Mutations in a minibinder designed against a Dinghuibacter PKD domain-containing protein

Target, PKD domain-containing protein from Dinghuibacter: MKKLYLAGLVGASILLFYCQKSAPLAYQPPVVTVTSFSSMLSGRATVHPGTSLSFYLWSQVSGPRRAMIDHPSQAATSVSGLVPGTYVFELFATDNKGATGSAYDTLQVTAL

Starting minibinder: SLSPEQIELIIKIYNKILKHLEARAKKAPPGDPIDPAESLEEQRRQLLKAMMAFAQKQAAASSSS

All structures and changes in binding described here are predictions from a computational model that scores interfaces, not measurements.

(1) Gln43Asn, Ala53Glu and Ser65Gln together are superior to the starting binder by the score, and this variant becomes the working design. In helix 2, Asn43 keeps the glutamine's hydrogen bond to the target's Gln60 backbone and exchanges packing against target Ser59 for a hydrogen bond to target Arg66. Glu53 only grazes target Ser73, and binder residue 65 makes no lasting contact before or after. The shorter amide may suit this polar site, although its effect is not isolated.

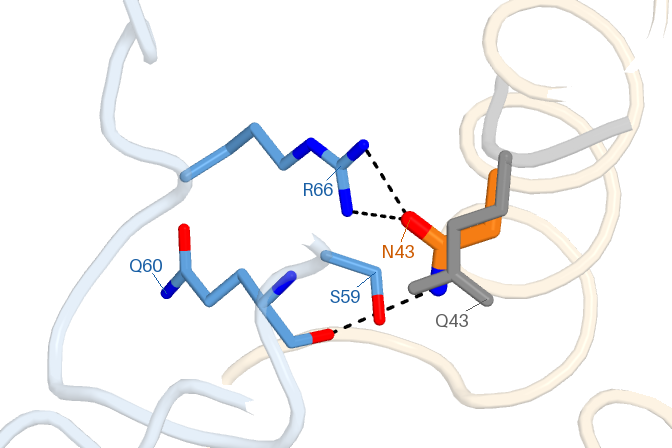
Gln43Asn beside target Ser59, Gln60 and Arg66, with the old side chain in gray, the new one in orange and target residues in blue. In every panel, a dashed line is a polar contact in that particular model; the text goes by what most predictions agree on, which may be fewer bonds.

(2) With Leu21Trp, Arg24Tyr and Ile34Tyr, the variant is far inferior by the score. Trp21 extends the leucine's contact with target Phe92 to Leu57 and Ser59, and Tyr34 spreads further over the target's strand end and loop, hydrogen bonding to Arg66. Tyr24, however, retains only packing on target Val61, losing the arginine's salt bridge to Glu90 and hydrogen bonds to Ser59 and the Gln60 backbone. These polar losses plausibly outweigh the added aromatic surface.

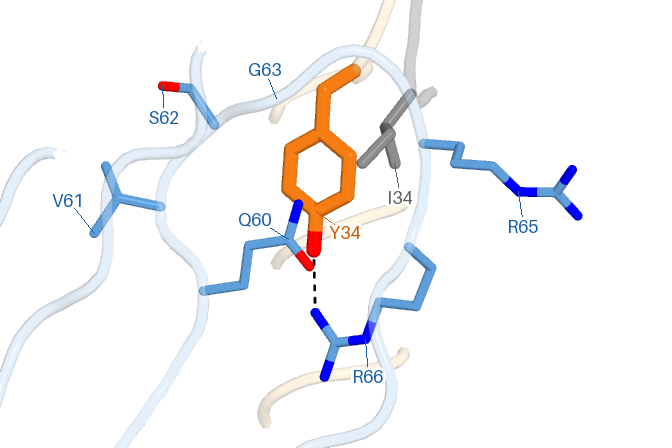
Ile34Tyr with target Gln60, Val61, Ser62, Gly63, Arg65 and Arg66.

(3) Gln46His and Leu47Tyr, both in helix 2, give a markedly inferior score. His46 rests on target Pro72 as the glutamine did, while Tyr47 adds target Phe55 to the leucine's contact with Leu57. Elsewhere, binder Lys12 leaves target Lys97 and Gly98, and binder Asn43 loses its bond to the Gln60 backbone. The larger ring at 47 may alter how the helices sit on the target.

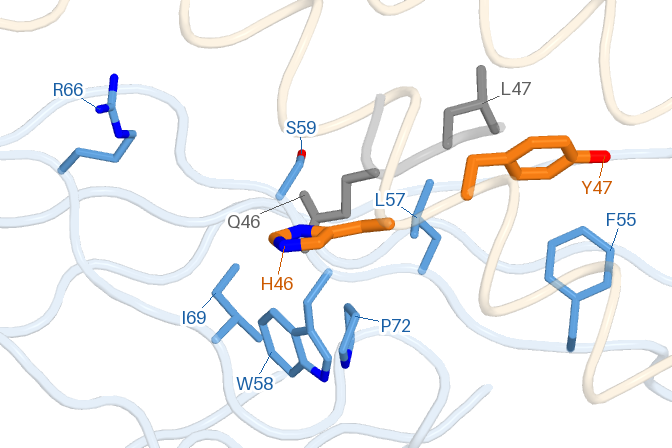
Gln46His and Leu47Tyr near target Phe55, Leu57 and Pro72.

(4) Combining Ile13Val, Arg24Ser and Leu47Asn leaves the variant far inferior by the score. The model cannot place it reliably, so new contacts are unknown. In the working design, Ile13 lies against target Thr94, Leu47 covers target Leu57 and Arg24 pairs with target Glu90. Shortening these side chains, with a loss of charge at 24 and hydrophobicity at 47, probably weakens several supports at once.

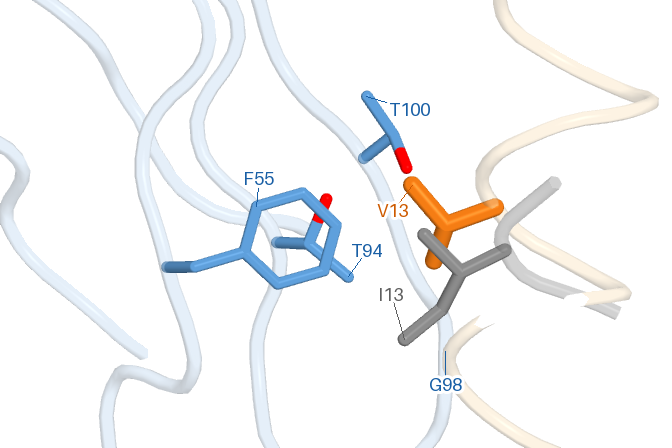
Ile13Val with target Phe55, Thr94, Gly98 and Thr100.

(5) The pair Lys12Glu and Asn43Tyr is inferior by the score. Lys12, in helix 1, hydrogen bonds to the target's Lys97 backbone and packs against Gly98, whereas Glu12 holds no stable contact. A carboxylate cannot donate a hydrogen bond to a backbone carbonyl as lysine can. Tyr43 lies against target Ser59 and Gln60 and keeps the backbone bond, but loses the bond to Arg66. Either mutation could contribute to the decline.

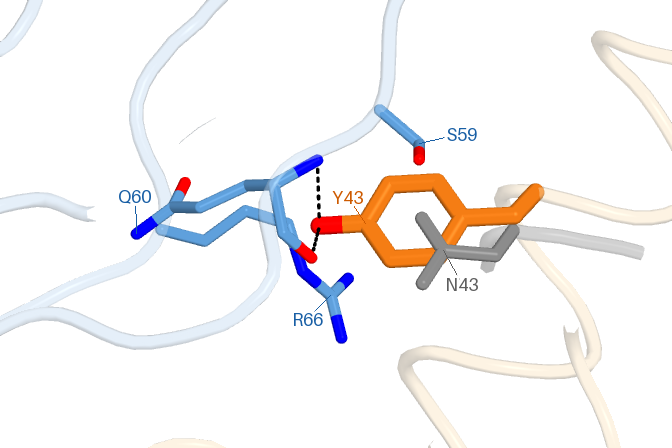
Asn43Tyr beside target Ser59, Gln60 and Arg66.

(6) For Leu9Phe with Ile34Ser, the score is inferior to that of the working design. Phe9 contacts target Asn96 and Gly98 instead of Asn96 and Lys97, and nearby binder Lys12 loses its hold on the target. In the binder's loop, Ser34 hydrogen bonds to the target's Gly63 backbone but gives up packing on Arg65 and Arg66. The aliphatic stems of these arginines may be better served by a hydrophobic partner.

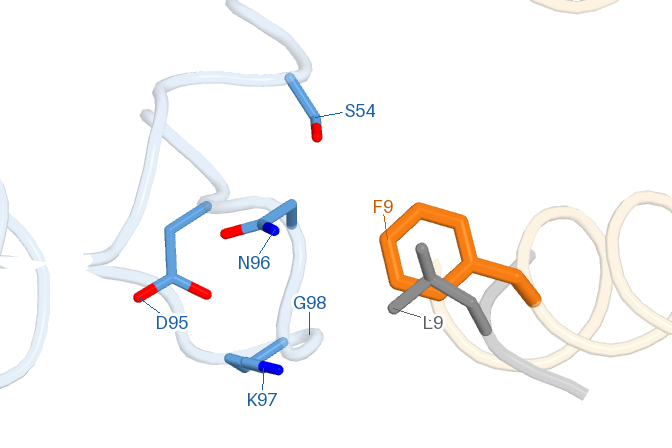
Leu9Phe near target Asn96, Lys97 and Gly98.

(7) Ile13Tyr and Leu21Gly make the variant strongly inferior by the score, and its placement on the target is uncertain. Glycine removes the side chain that covered target Phe92 and tends to destabilize helices, while tyrosine may be too bulky where Ile13 met target Thr94. The two effects cannot be separated.

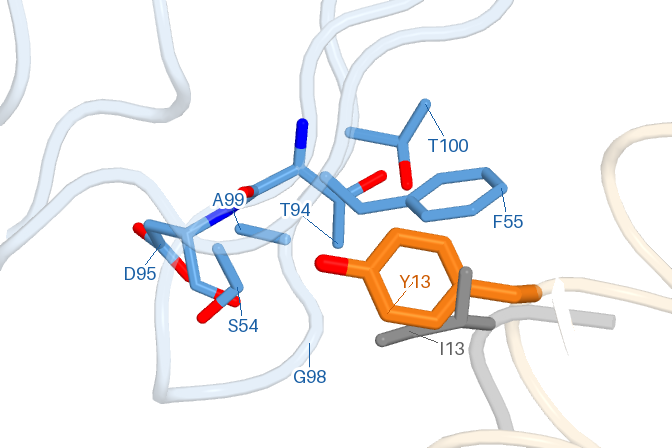
Ile13Tyr, with the variant laid onto the earlier design's pose, near target Phe55, Thr94, Gly98 and Thr100.

(8) Lys16Thr alone is superior by the score and is carried into the working design. In helix 1, Lys16 hydrogen bonded to the target's Gly98 backbone, whereas Thr16 merely brushes target Thr100. The gain belongs to this mutation, but the contacts do not explain it. One possibility is that confining a long, flexible lysine here costs more than its hydrogen bond returns.

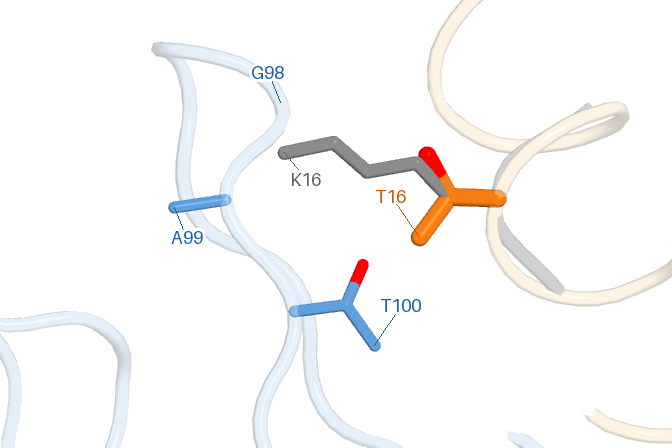
Lys16Thr beside target Gly98, Ala99 and Thr100.

(9) By the score, Met51Arg with Phe54Leu is far inferior. Binder Met51 and Phe54 both packed on target Phe55, with Phe54 also reaching target Ser54, and neither replacement stays in contact. Binder Ala50 also leaves Phe55, and Asn43 loses its bonds to target Gln60 and Arg66. A charge at 51 and the loss of the ring at 54 appear to loosen helix 2 from this hydrophobic patch.

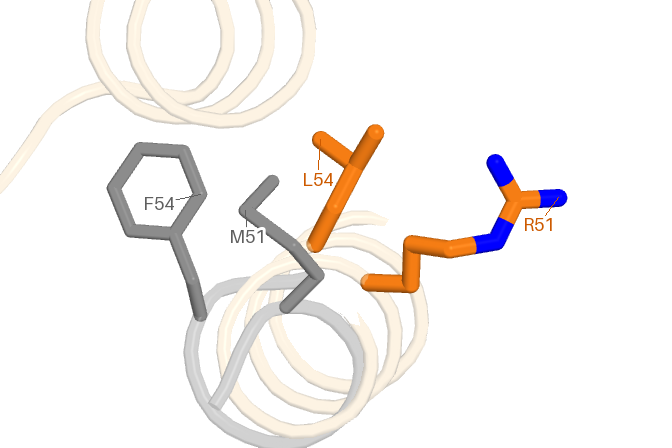
Phe54Leu and Met51Arg, with the old binder laid onto the new pose and no target residue close enough to be drawn.

(10) Glu42Asn and Met51Ile leave the score essentially unchanged, and the working design stays as it is. Ile51 packs on target Phe55 as methionine did, consistent with an exchange between similar hydrophobic residues. Asn42 settles against target Arg66, which the glutamate hardly reached. Binder Asn43 loses its hydrogen bond to Arg66 and one that it makes to target Ser59 in the working design, so gains and losses may cancel.

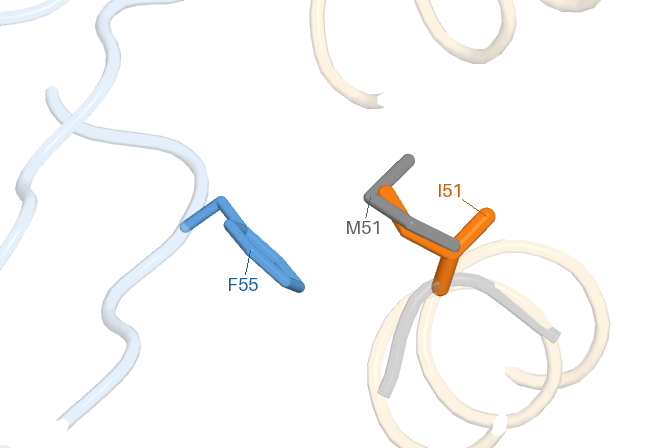
Met51Ile beside target Phe55.

(11) The variant carrying Glu42Tyr, Met51Tyr and Phe54Asn is inferior by a wide margin in the score. Tyr42 packs on target Arg66 and hydrogen bonds to the Ala67 backbone. Tyr51 and Asn54 both still touch target Phe55, but the contact with target Ser54 is gone, and binder Lys12 detaches from Lys97 and Gly98. A small amide is probably a poor substitute for a phenyl ring against Phe55, though the tyrosines may share responsibility.

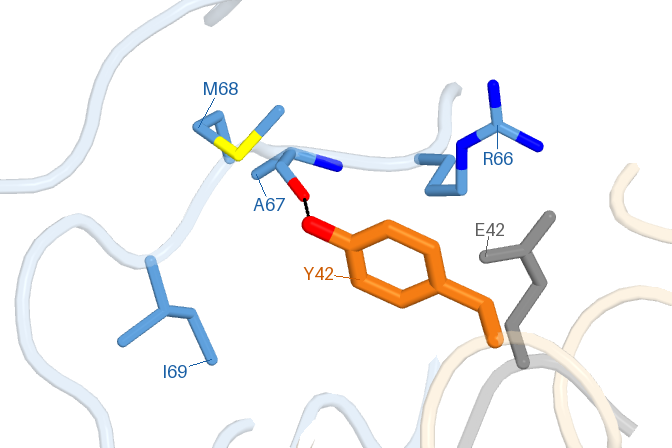
Glu42Tyr with target Arg66, Ala67, Met68 and Ile69.

(12) His20Glu, Arg24Ile and Glu53Leu produce a far inferior score, with no dependable binding mode predicted. Binder His20 hydrogen bonded to target Glu90 and packed on Phe92, while Arg24 formed the salt bridge to Glu90. The mutations remove both partners of that carboxylate and introduce a like charge nearby, a likely source of repulsion. Glu53 had little contact to lose.

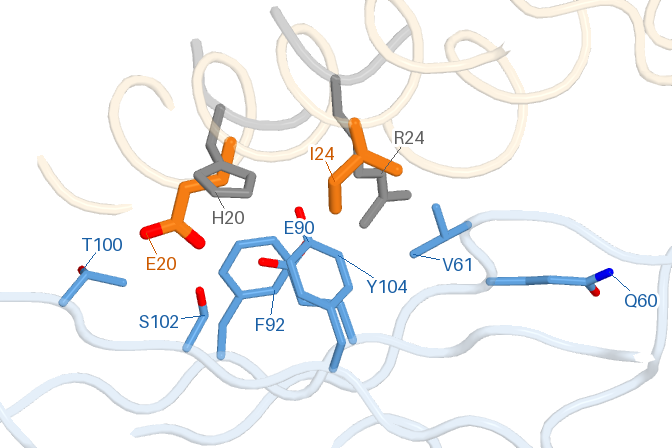
Arg24Ile and His20Glu, with the variant laid onto the earlier design's pose, near target Gln60, Val61, Glu90 and Phe92.

(13) With Asp32Gln, Gln46Phe and Phe54Thr, the result is greatly inferior by the score. Gln32 scarcely reaches target Ser62, on which the aspartate packed. Phe46 adds target Ile69 to the existing Pro72 contact, while Thr54 keeps target Phe55 but loses Ser54. Binder Asn43 also loses its bonds to target Ser59, Gln60 and Arg66. Bulk at 46 or the missing ring at 54 may unsettle helix 2.

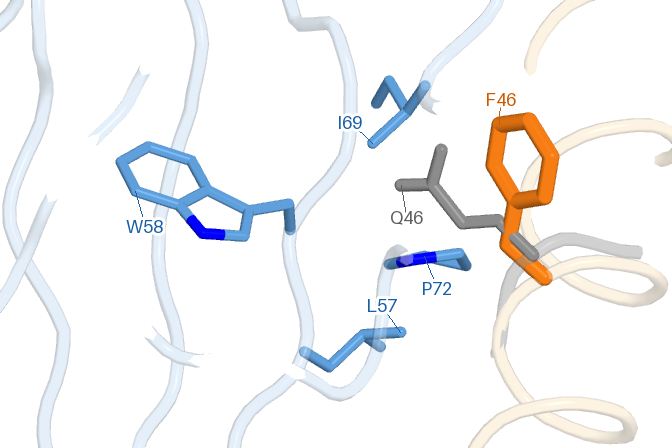
Gln46Phe, with the old binder laid onto the new pose, near target Leu57, Trp58, Ile69 and Pro72.

(14) Ala50Gln with Met51Ile is superior by the score, and both mutations enter the working design. Ala50 touched only target Phe55, whereas Gln50 also lies against Leu57, Pro72 and Ser73 and hydrogen bonds to Ser73. Its methylene groups seem to suit the hydrophobic strand surface, and its amide the adjacent loop. Ile51 preserves the packing on Phe55. The new contacts and the neutral outcome of variant 10 point toward Gln50, although it is not tested alone.

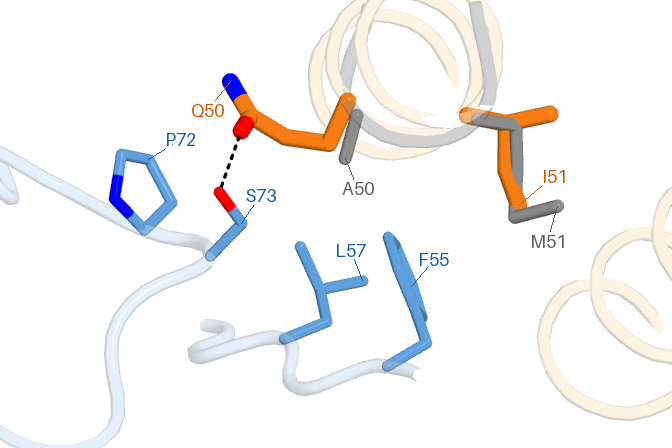
Ala50Gln and Met51Ile with target Phe55, Leu57, Pro72 and Ser73.

(15) Pro30Lys, Asp35Met and Phe54Leu together are far inferior by the score. In the binder's loop, residue 30 remains off the target and Met35 gains contact with target Gln60. Leu54 packs on target Phe55 and Leu57 instead of Ser54 and Phe55. The binder shifts, with Leu9 losing target Asn96 and Lys97, and Lys12 its bond to the Lys97 backbone. Loss of the ring may contribute, as may a loop no longer stiffened by Pro30.

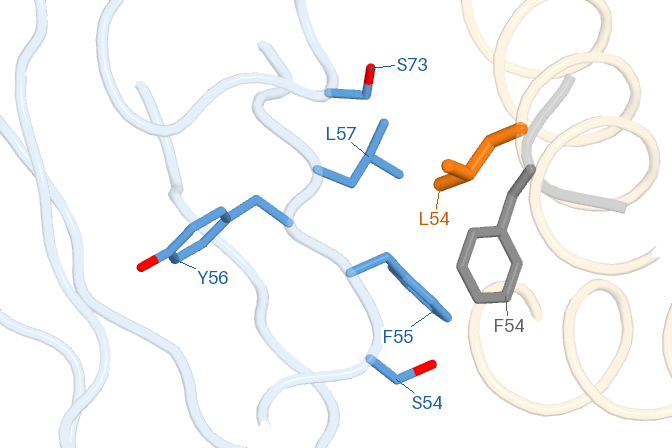
Phe54Leu near target Ser54, Phe55 and Leu57.

(16) Asp32Ser, Ile34Leu and Ile51Leu are on a par with the working design by the score and are not retained. Ser32 gives up the aspartate's contacts with target Ser62 and the Gly63 backbone, while Leu34 picks up Ser62 and keeps Arg65 and Arg66. Leu51 still covers target Phe55, and binder Asn43 loses its bonds to Ser59 and Arg66. Preserved hydrophobic packing may explain why these changes are tolerated.

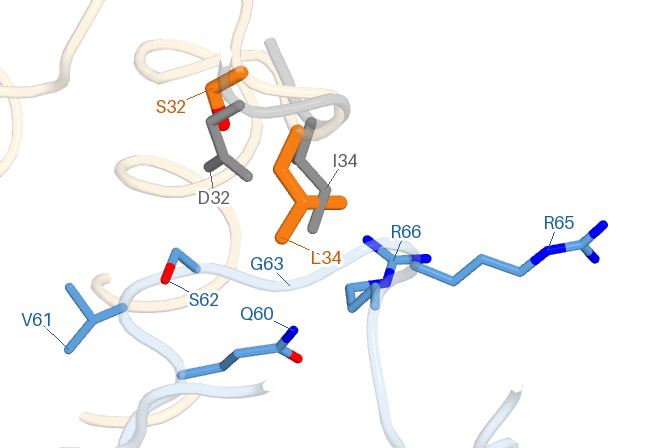
Ile34Leu and Asp32Ser with target Ser62, Gly63, Arg65 and Arg66.

The best design overall is variant 14, which carries Lys16Thr, Gln43Asn, Ala50Gln, Met51Ile, Ala53Glu and Ser65Gln. It is far superior to the starting binder by the score, and its interface is predicted with confidence.

Final minibinder: SLSPEQIELIIKIYNTILKHLEARAKKAPPGDPIDPAESLEENRRQLLKQIMEFAQKQAAASSSQ

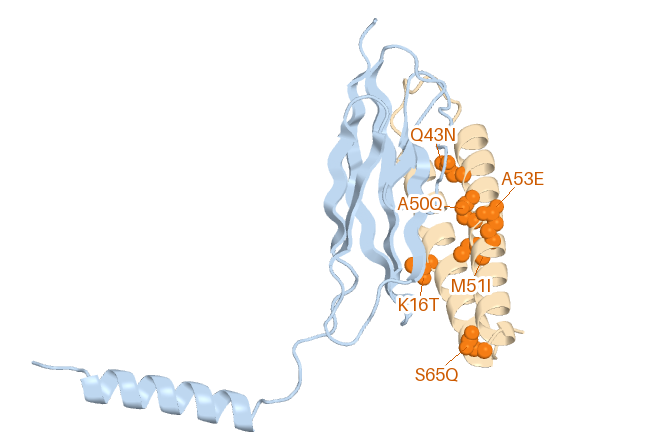
The final complex, with the target in pale blue, the binder in pale orange and side chains that differ from the start as orange spheres.

The predictions favor a binder that covers the target's exposed strand residues Phe55, Leu57, Phe92 and Thr94 with hydrophobic side chains: isoleucine at binder positions 13 and 17, leucine at 21 and 47, methionine, isoleucine or leucine at 51, and phenylalanine at 54. They also favor Arg24 and His20 facing target Glu90. Every variant replacing Arg24 or Phe54 is far inferior, although each contains other mutations.

Around this core, the model prefers Lys12 against the target's Lys97 backbone, threonine over lysine at 16, and aliphatic residues at 9 and 34 against the target's loops. Amides appear well suited at 43, bonding to the target's Gln60 backbone, and at 50, reaching target Ser73.

The predictions argue against acidic residues at binder positions 12 and 20, charge at 51, and smaller side chains at 13, 21, 47 and 54. Added aromatic bulk is also disfavored in the combinations tried, where new local contacts often come with the loss of hydrogen bonds elsewhere.